# Mutating a minibinder against a Roseiflexus DUF4332 protein

The target is a DUF4332 domain-containing protein from Roseiflexus.

Target sequence: MKLAQVEGLEPDVIARLSTLGIDTTNDLLTRGAEPAGRAEITGAVGLSEPTLLALLFRADLERVRGVGWDYAGLLAEAGVSTVTDLAYRQAEELHKRMAAINAERSLVKRVPSLAQVSAWIDHARTLPAILRFGGGGETY

Starting minibinder sequence: QDFKEKQQAFKNADKYFEKYKEISKKLKKKGDNKRAEELMLDFLEAKLPLNQEPPGKKADKILEKIIKKFQ

Modelled complex:
Amino acid sequence: MKLAQVEGLEPDVIARLSTLGIDTTNDLLTRGAEPAGRAEITGAVGLSEPTLLALLFRADLERVRGVGWDYAGLLAEAGVSTVTDLAYRQAEELHKRMAAINAERSLVKRVPSLAQVSAWIDHARTLPAILRFGGGGETY
Amino acid sequence: QDFKEKQQAFKNADKYFEKYKEISKKLKKKGDNKRAEELMLDFLEAKLPLNQEPPGKKADKILEKIIKKFQ
Repeated sequence: MKLAQVEGLEPDVIARLSTLGIDTTNDLLTRGAEPAGRAEITGAVGLSEPTLLALLFRADLERVRGVGWDYAGLLAEAGVSTVTDLAYRQAEELHKRMAAINAERSLVKRVPSLAQVSAWIDHARTLPAILRFGGGGETY
Repeated sequence: QDFKEKQQAFKNADKYFEKYKEISKKLKKKGDNKRAEELMLDFLEAKLPLNQEPPGKKADKILEKIIKKFQ
């Protein structure tokens, strides 16, 4: 998804990301996969660290076939963080939770079917983890 | 066995996620956006190790500590 279409991003932030070659949520995921890349982004643009992480989690979920930005947002509201998290979910429990959230909050026009959620989980299990924690470099 | 432990760890994190949402709403309602951002960062960072390390009691303790800090 184009970053210009993401709600809540300041135009100045979008422009600065574009100068770094970051124009899509997938570009953001690629460049922010590791702690050093995330520090570079927050240091260069006016994104707070928690805002960047939330965007990266949602962008990671977009890697799943059939999961767009809006469905990734509903998954996030259900407590699903990354593709790895999704891969460990039970489809019936997740589907019920997503339906309950959307009934109250109307985050998507159409709640995903149980079959769709099950297919997402199956696909997620085949995908490698991208987002890394903890840099692992020693400090002086 | 490791699969079931990770599955249970993500399921346990959901409990703390619900508490996180409640506390975040209260902080924003009070206008305390700085603490709401601190909570968000702490909570999201605590979930990253679940992707790469065996989940366990350590993750639960970290999430519980974060929730108590902001309650």

Every structure and outcome here comes from comparing computer predictions, and none has been measured.

Trial 1. Lys6Trp + Leu44Phe ranks lower than the starting design, which remains the current lead. In the binder's first helix, Trp6 rests against target Tyr88 as the lysine does. In the second helix, Leu44 fits against target Leu53, Ala54 and Phe57, whereas Phe44 keeps only Phe57, and binder Lys47 loses target Ser81. The rigid ring may fit this patch poorly, although either mutation could be responsible.

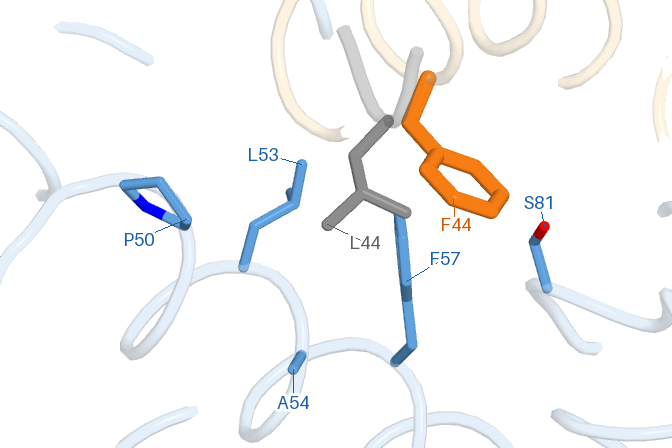
Leu44Phe near target Leu53, Ala54 and Phe57, with the old side chain in gray, the new in orange and target residues in blue. Only one of the repeated predictions is pictured each time, with dashes for its possible hydrogen bonds; the discussion ignores those that don't recur across predictions.

Trial 2. Lys11Arg leaves predicted affinity about the same. Either positive side chain reaches from the first helix to form a salt bridge with target Glu93. Arginine adds a hydrogen bond to target Gln90, while binder Gln52 loses its packing against target Arg132. The shared charge seems sufficient here, and Lys11 stays.

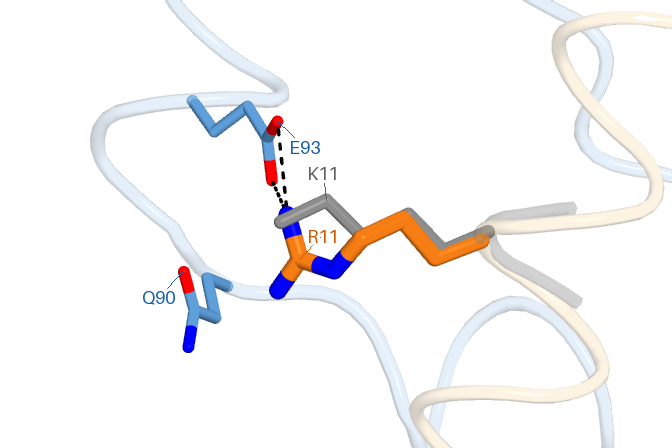
Lys11Arg beside target Gln90 and Glu93.

Trial 3. With Phe17Ile, predicted affinity falls sharply, and the mutation is dropped. The phenylalanine, in the first helix, lies across target Glu77, Ala78 and Gly79. The isoleucine variant cannot be placed reliably on the target. A flat ring probably covers this stretch better than a shorter, branched side chain, even though both are hydrophobic.

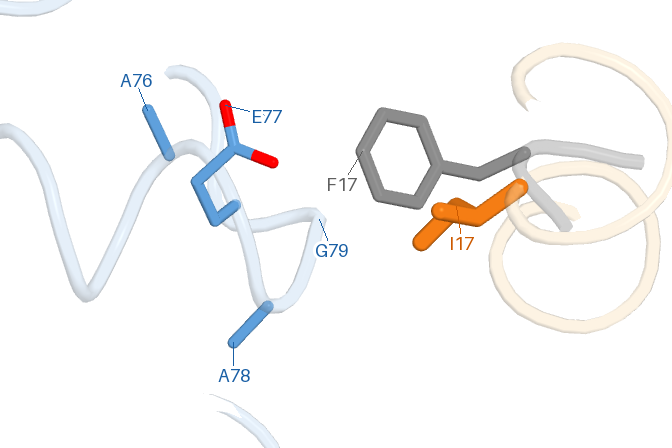
Phe17Ile with target Glu77, Ala78 and Gly79.

Trial 4. Phe10Glu + Glu53Asp brings a large predicted loss and is discarded. Binder Phe10, in the first helix, sits against target Thr84, Asp85 and Tyr88, while the binder's loop residue Glu53 only grazes target Phe133. The variant has no dependable binding arrangement. Replacing a ring with a negative charge beside target Asp85 is the likelier cause, but the mutations are not tested separately.

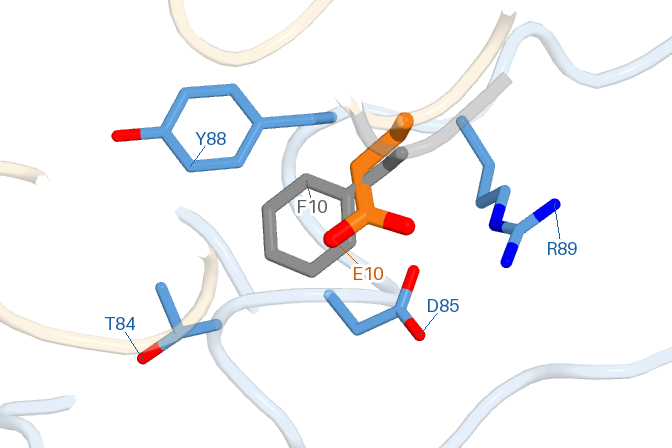
Phe10Glu among target Thr84, Asp85, Tyr88 and Arg89.

Trial 5. Lys47Pro is expected to reduce affinity greatly, so the lysine stays. From the second helix, Lys47 hydrogen bonds to the backbone of target Gly79, contacts Ser81 and forms a salt bridge with Asp85, despite the target's positive Arg89 nearby. With proline, the binder's placement becomes uncertain. Proline cannot supply those polar interactions and may also distort the helix.

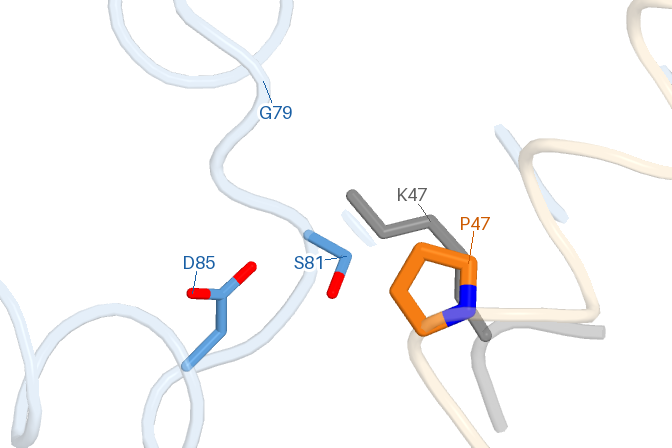
Lys47Pro near target Gly79, Ser81 and Asp85.

Trial 6. Lys6Met + Asn51Ser gives a predicted gain and becomes the current lead. Met6 keeps the lysine's contact with target Tyr88, now without a charge. In the second helix, Ser51 retains the asparagine's hydrogen bond and packing with target Thr82, while packing against target Thr84 gives way to a backbone hydrogen bond. Methionine may suit the aromatic surface, or the smaller serine may let the helix settle closer; neither can be credited alone.

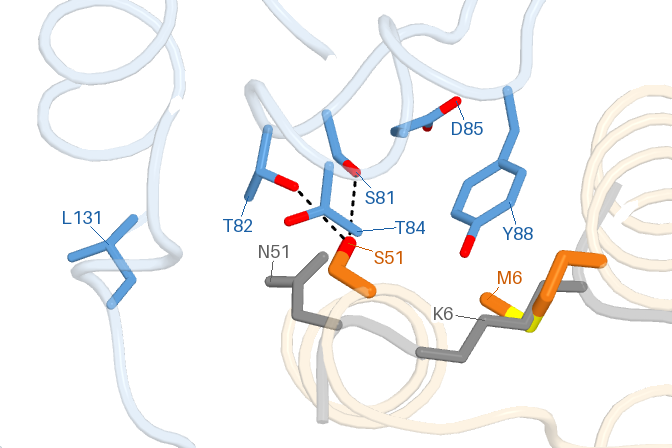
Asn51Ser and Lys6Met with target Thr82, Thr84 and Tyr88.

Trial 7. Met40Val ranks lower than the current lead and is not kept. Methionine extends from the second helix to target Pro50, but valine makes no consistent contact with the target. It is probably too short, and its branching near the backbone is also less favorable in a helix.

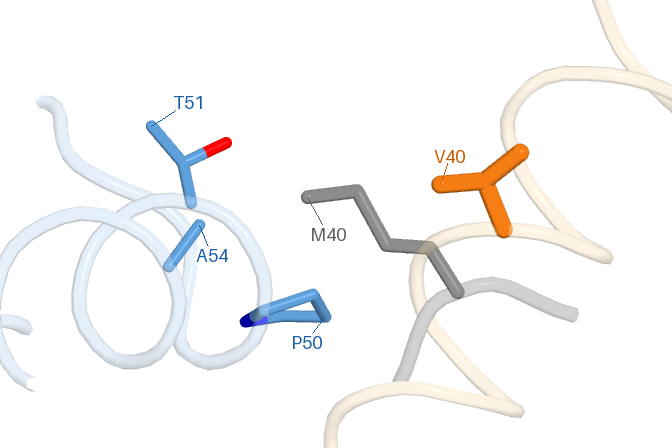
Met40Val near target Pro50, Thr51 and Ala54.

Trial 8. For Phe3Trp + Phe17Pro, predicted affinity falls steeply, and both phenylalanines stay. These first-helix rings cover separate parts of the target, with Phe3 on Tyr88 and Phe17 on Glu77, Ala78 and Gly79. No trustworthy pose emerges for the variant. Losing the ring at position 17 to a helix breaker would fit trial 3, but the effect of Trp3 remains unknown.

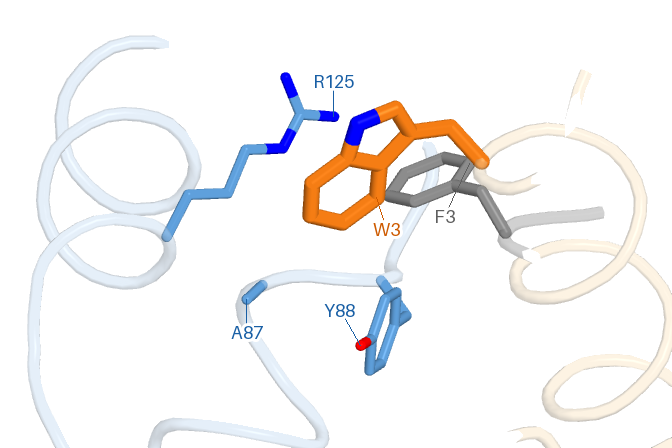
Phe3Trp beside target Ala87, Tyr88 and Arg125.

Trial 9. Asp14Lys ranks far lower and is set aside. In the current lead, this first-helix aspartate forms a salt bridge with target Arg89. The lysine variant cannot be positioned with confidence. Reversing the charge presumably turns attraction into repulsion in a region that also holds target Arg97.

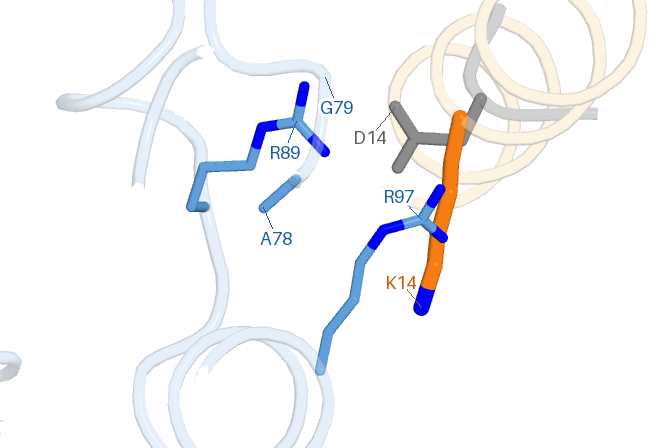
Asp14Lys, with the variant laid onto the earlier design's pose, near target Arg89 and Arg97.

Trial 10. Pro49Tyr is expected to enhance affinity greatly, and the variant becomes the current lead. Proline at this second-helix position touches target Phe133. Tyrosine keeps that contact and also reaches target Tyr140, while binder Ser51 gains packing against target Thr84. The benefit could come from the added aromatic surface, from removing a proline within a helix, or from both.

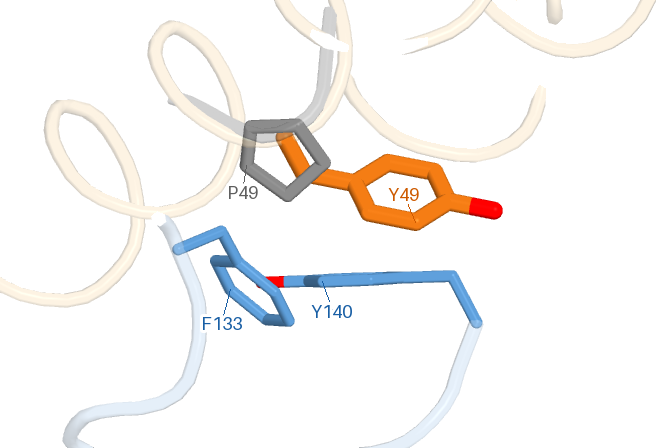
Pro49Tyr with target Phe133 and Tyr140.

Trial 11. Lys21Glu + Leu44Ala produces a large predicted loss and is rejected. Binder Lys21, in the first helix, donates a hydrogen bond to the backbone of target Glu77; glutamate instead puts a like charge beside that residue. Ala44 still touches target Leu53 and Phe57 but loses Ala54, and binder Glu45 now lies near target Glu49. Charge repulsion and thinner hydrophobic packing may both contribute.

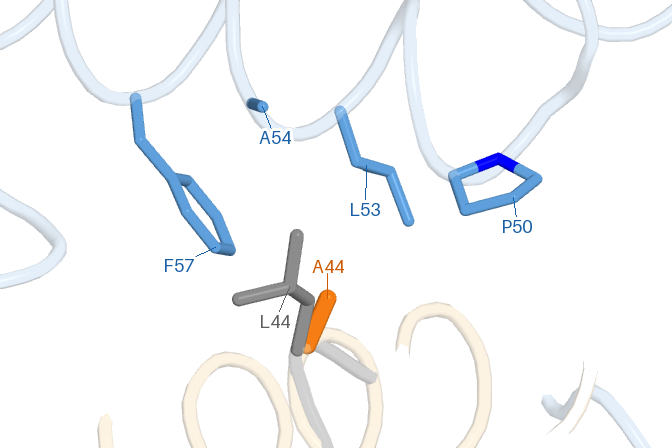
Leu44Ala near target Leu53, Ala54 and Phe57.

Trial 12. Predicted affinity falls a long way with Leu48Tyr, so leucine is retained. From the second helix, Leu48 nestles among target Phe57, Leu131, Arg132 and Phe133. Tyrosine adds a hydrogen bond to the Phe133 backbone but loses Phe57. Although binder Glu45 gains contact with target Phe133, binder Tyr49 loses target Tyr140, and binder Gln52 loses both target Arg132 and its bond to the Phe133 backbone. The larger ring appears to unsettle its neighbors.

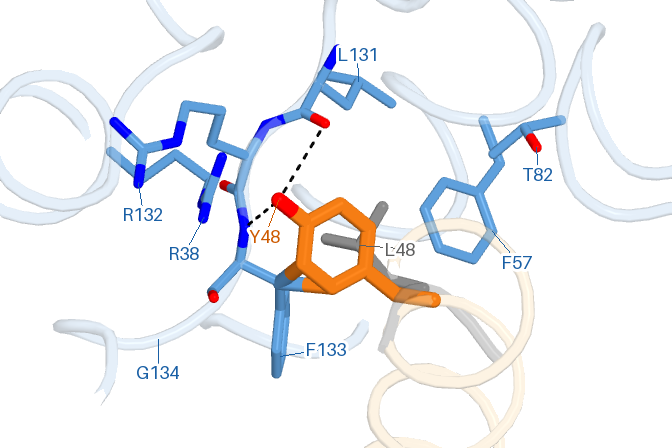
Leu48Tyr among target Phe57, Leu131, Arg132 and Phe133.

Trial 13. Glu37Asp + Gln52Thr ranks about level with the current lead and is not adopted. Both mutations shorten second-helix side chains. Asp37 keeps target Pro50 but loses the hydrogen bond to target Ser48. Thr52 only brushes target Leu131 and Phe133, giving up the glutamine's packing on Arg132 and Phe133 and its bond to the Phe133 backbone. Binder Ser51 gains packing against target Thr82. The lost contacts seem either minor or compensated.

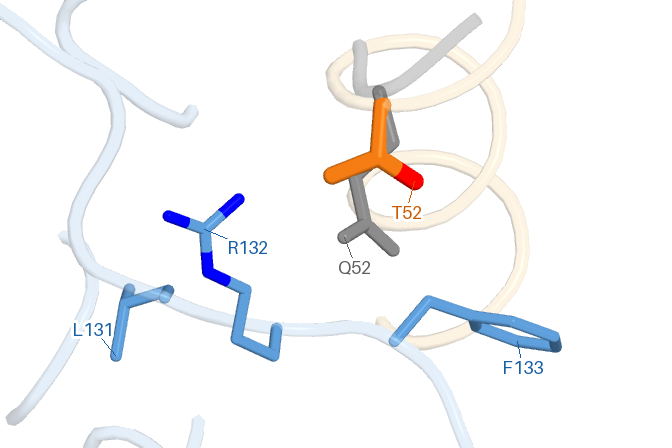
Gln52Thr beside target Leu131, Arg132 and Phe133.

Trial 14. Glu45Met + Gly56Ala makes little difference to predicted affinity, and neither is carried forward. Glu45, in the second helix, only skims the target, whereas methionine lies against target Leu53 and Phe133. Position 56, in the third helix, has no lasting target contact either way. Binder Asp42 gains a backbone hydrogen bond with target Tyr140, and binder Tyr49 reaches target Thr139. The added contacts bring no evident benefit.

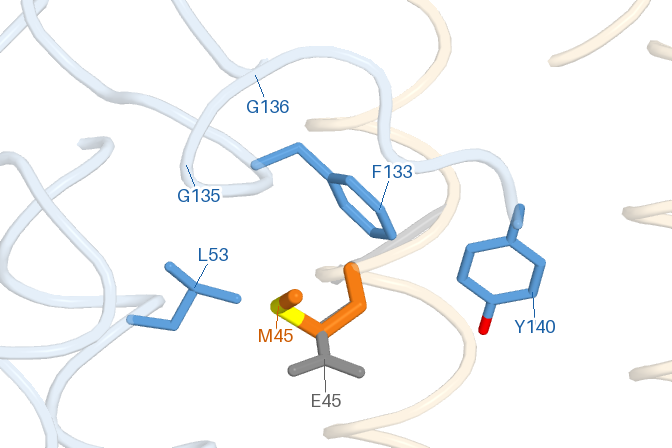
Glu45Met near target Leu53, Phe133 and Tyr140.

Trial 15. Lys47Thr + Leu48Met is expected to reduce affinity substantially, and the current lead stands. Thr47 scarcely reaches target Ser81 and lacks the lysine's bonds to target Gly79 and Asp85. Met48 keeps target Phe57, Leu131 and Phe133, trading Arg132 for Arg38 and Leu53. Since methionine remains well packed, losing the lysine is the more plausible cause, consistent with trial 5 but not isolated here.

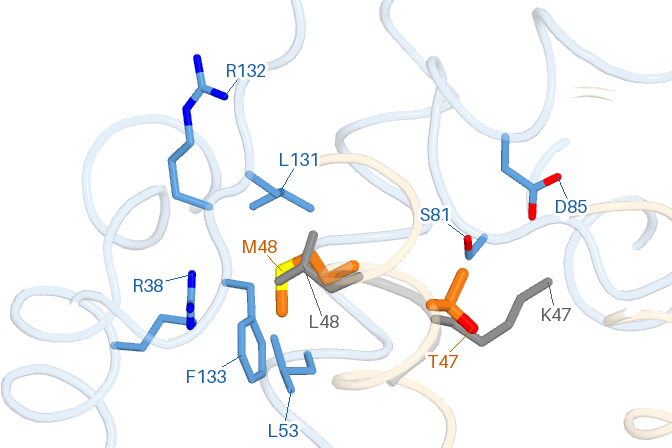
Leu48Met and Lys47Thr with target Arg38, Leu53, Ser81, Asp85 and Phe133.

Trial 16. With Pro55Asp + Asp60Leu, predicted affinity rises, and both mutations enter the current lead. Binder position 55 is in the loop before the third helix, and position 60 is within that helix. Neither holds a steady contact with the target before or after, so the contacts do not explain the gain. An effect on the binder's own shape is possible.

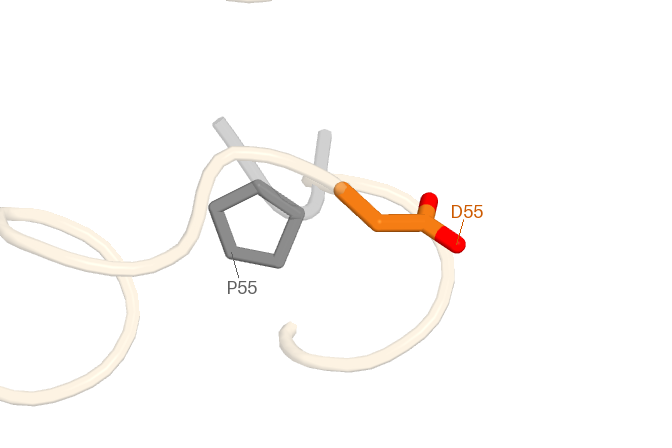
Pro55Asp, with no target residue close enough to be drawn.

Trial 17. Gln52Thr on its own leaves the ranking essentially unchanged, and glutamine stays. In the current lead, Gln52 hydrogen bonds to the backbones of target Leu131 and Phe133 and rests against Arg132 and Phe133. Threonine keeps only the Phe133 packing. As in trial 13, the glutamine's hydrogen bonds look dispensable, perhaps because water can satisfy the same groups.

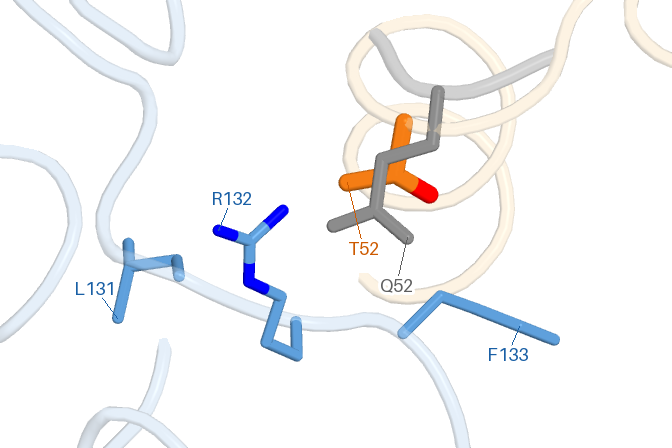
Gln52Thr near target Leu131, Arg132 and Phe133.

Trial 18. Predicted affinity holds steady with Glu37Gln, which is not taken up. Like glutamate, glutamine hydrogen bonds to target Ser48 and sits against target Pro50. The amide has similar reach without the charge, suggesting that a negative residue is unnecessary here.

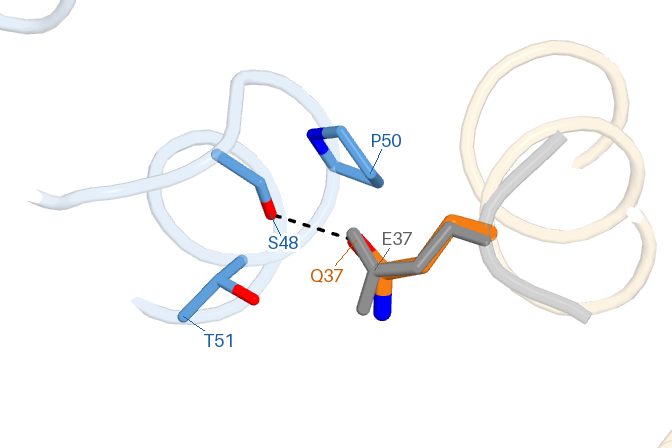
Glu37Gln beside target Ser48, Pro50 and Thr51.

Trial 19. Glu37Asp + Ser51Ala yields no clear predicted gain or loss, leaving the current lead in place. Asp37 again keeps target Pro50 and loses Ser48. Ala51 still touches target Thr84 but cannot make the serine's hydrogen bond to target Thr82, and binder Asp14 loses its packing against target Arg97. Neither hydrogen bond appears essential in this combination.

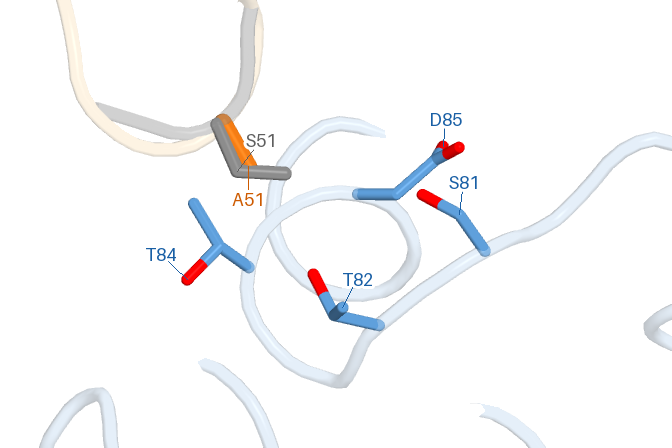
Ser51Ala near target Thr82 and Thr84.

The best design overall comes from trial 16 and carries Lys6Met + Pro49Tyr + Asn51Ser + Pro55Asp + Asp60Leu. It ranks far higher than the start, and its interface is predicted with confidence.

Final sequence: QDFKEMQQAFKNADKYFEKYKEISKKLKKKGDNKRAEELMLDFLEAKLYLSQEPDGKKALKILEKIIKKFQ

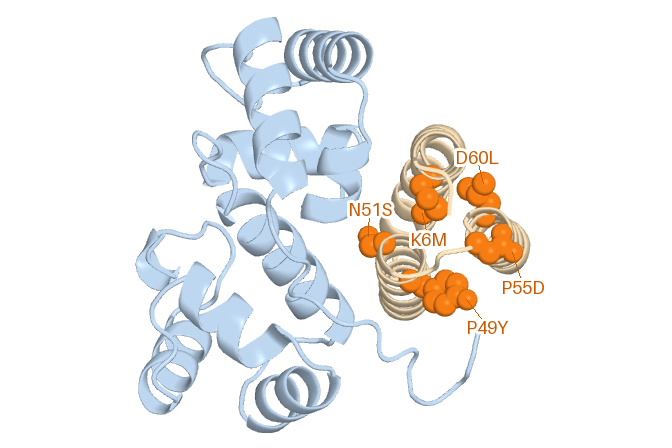
The whole final complex, with the target in pale blue, the binder in pale orange and side chains that differ from the start as orange spheres.

Along the binder's first helix, the predictions favor a ring at position 17 over target Glu77 to Gly79, and probably another at position 10 against target Asp85 and Tyr88. Binder Phe3, Met6 and Gln7 also gather around that tyrosine. The favored charges complement the target, with binder Asp14 facing target Arg89, lysine or arginine at 11 facing target Glu93, and probably Lys21 beside target Glu77.

Along the second helix, they favor methionine at 40 to reach target Pro50, leucines at 44 and 48 around target Phe57, and lysine at 47 to engage target Gly79 and Asp85. Tyrosine at 49, against target Phe133 and Tyr140, gives the clearest predicted gain from a single mutation. In the final model, binder Lys58 and Ile62 also meet target Tyr140. Serine or alanine appears to suit binder position 51, while 37 and 52 tolerate the polar replacements tried.

The predictions argue against reversing the charge at binder position 14, removing the ring at 17, shortening 40 to valine, placing proline at 47 or enlarging 48 to tyrosine. On the weaker evidence of paired mutations, they also disfavor acidic residues at 10 and 21, and side chains much larger or smaller than leucine at 44.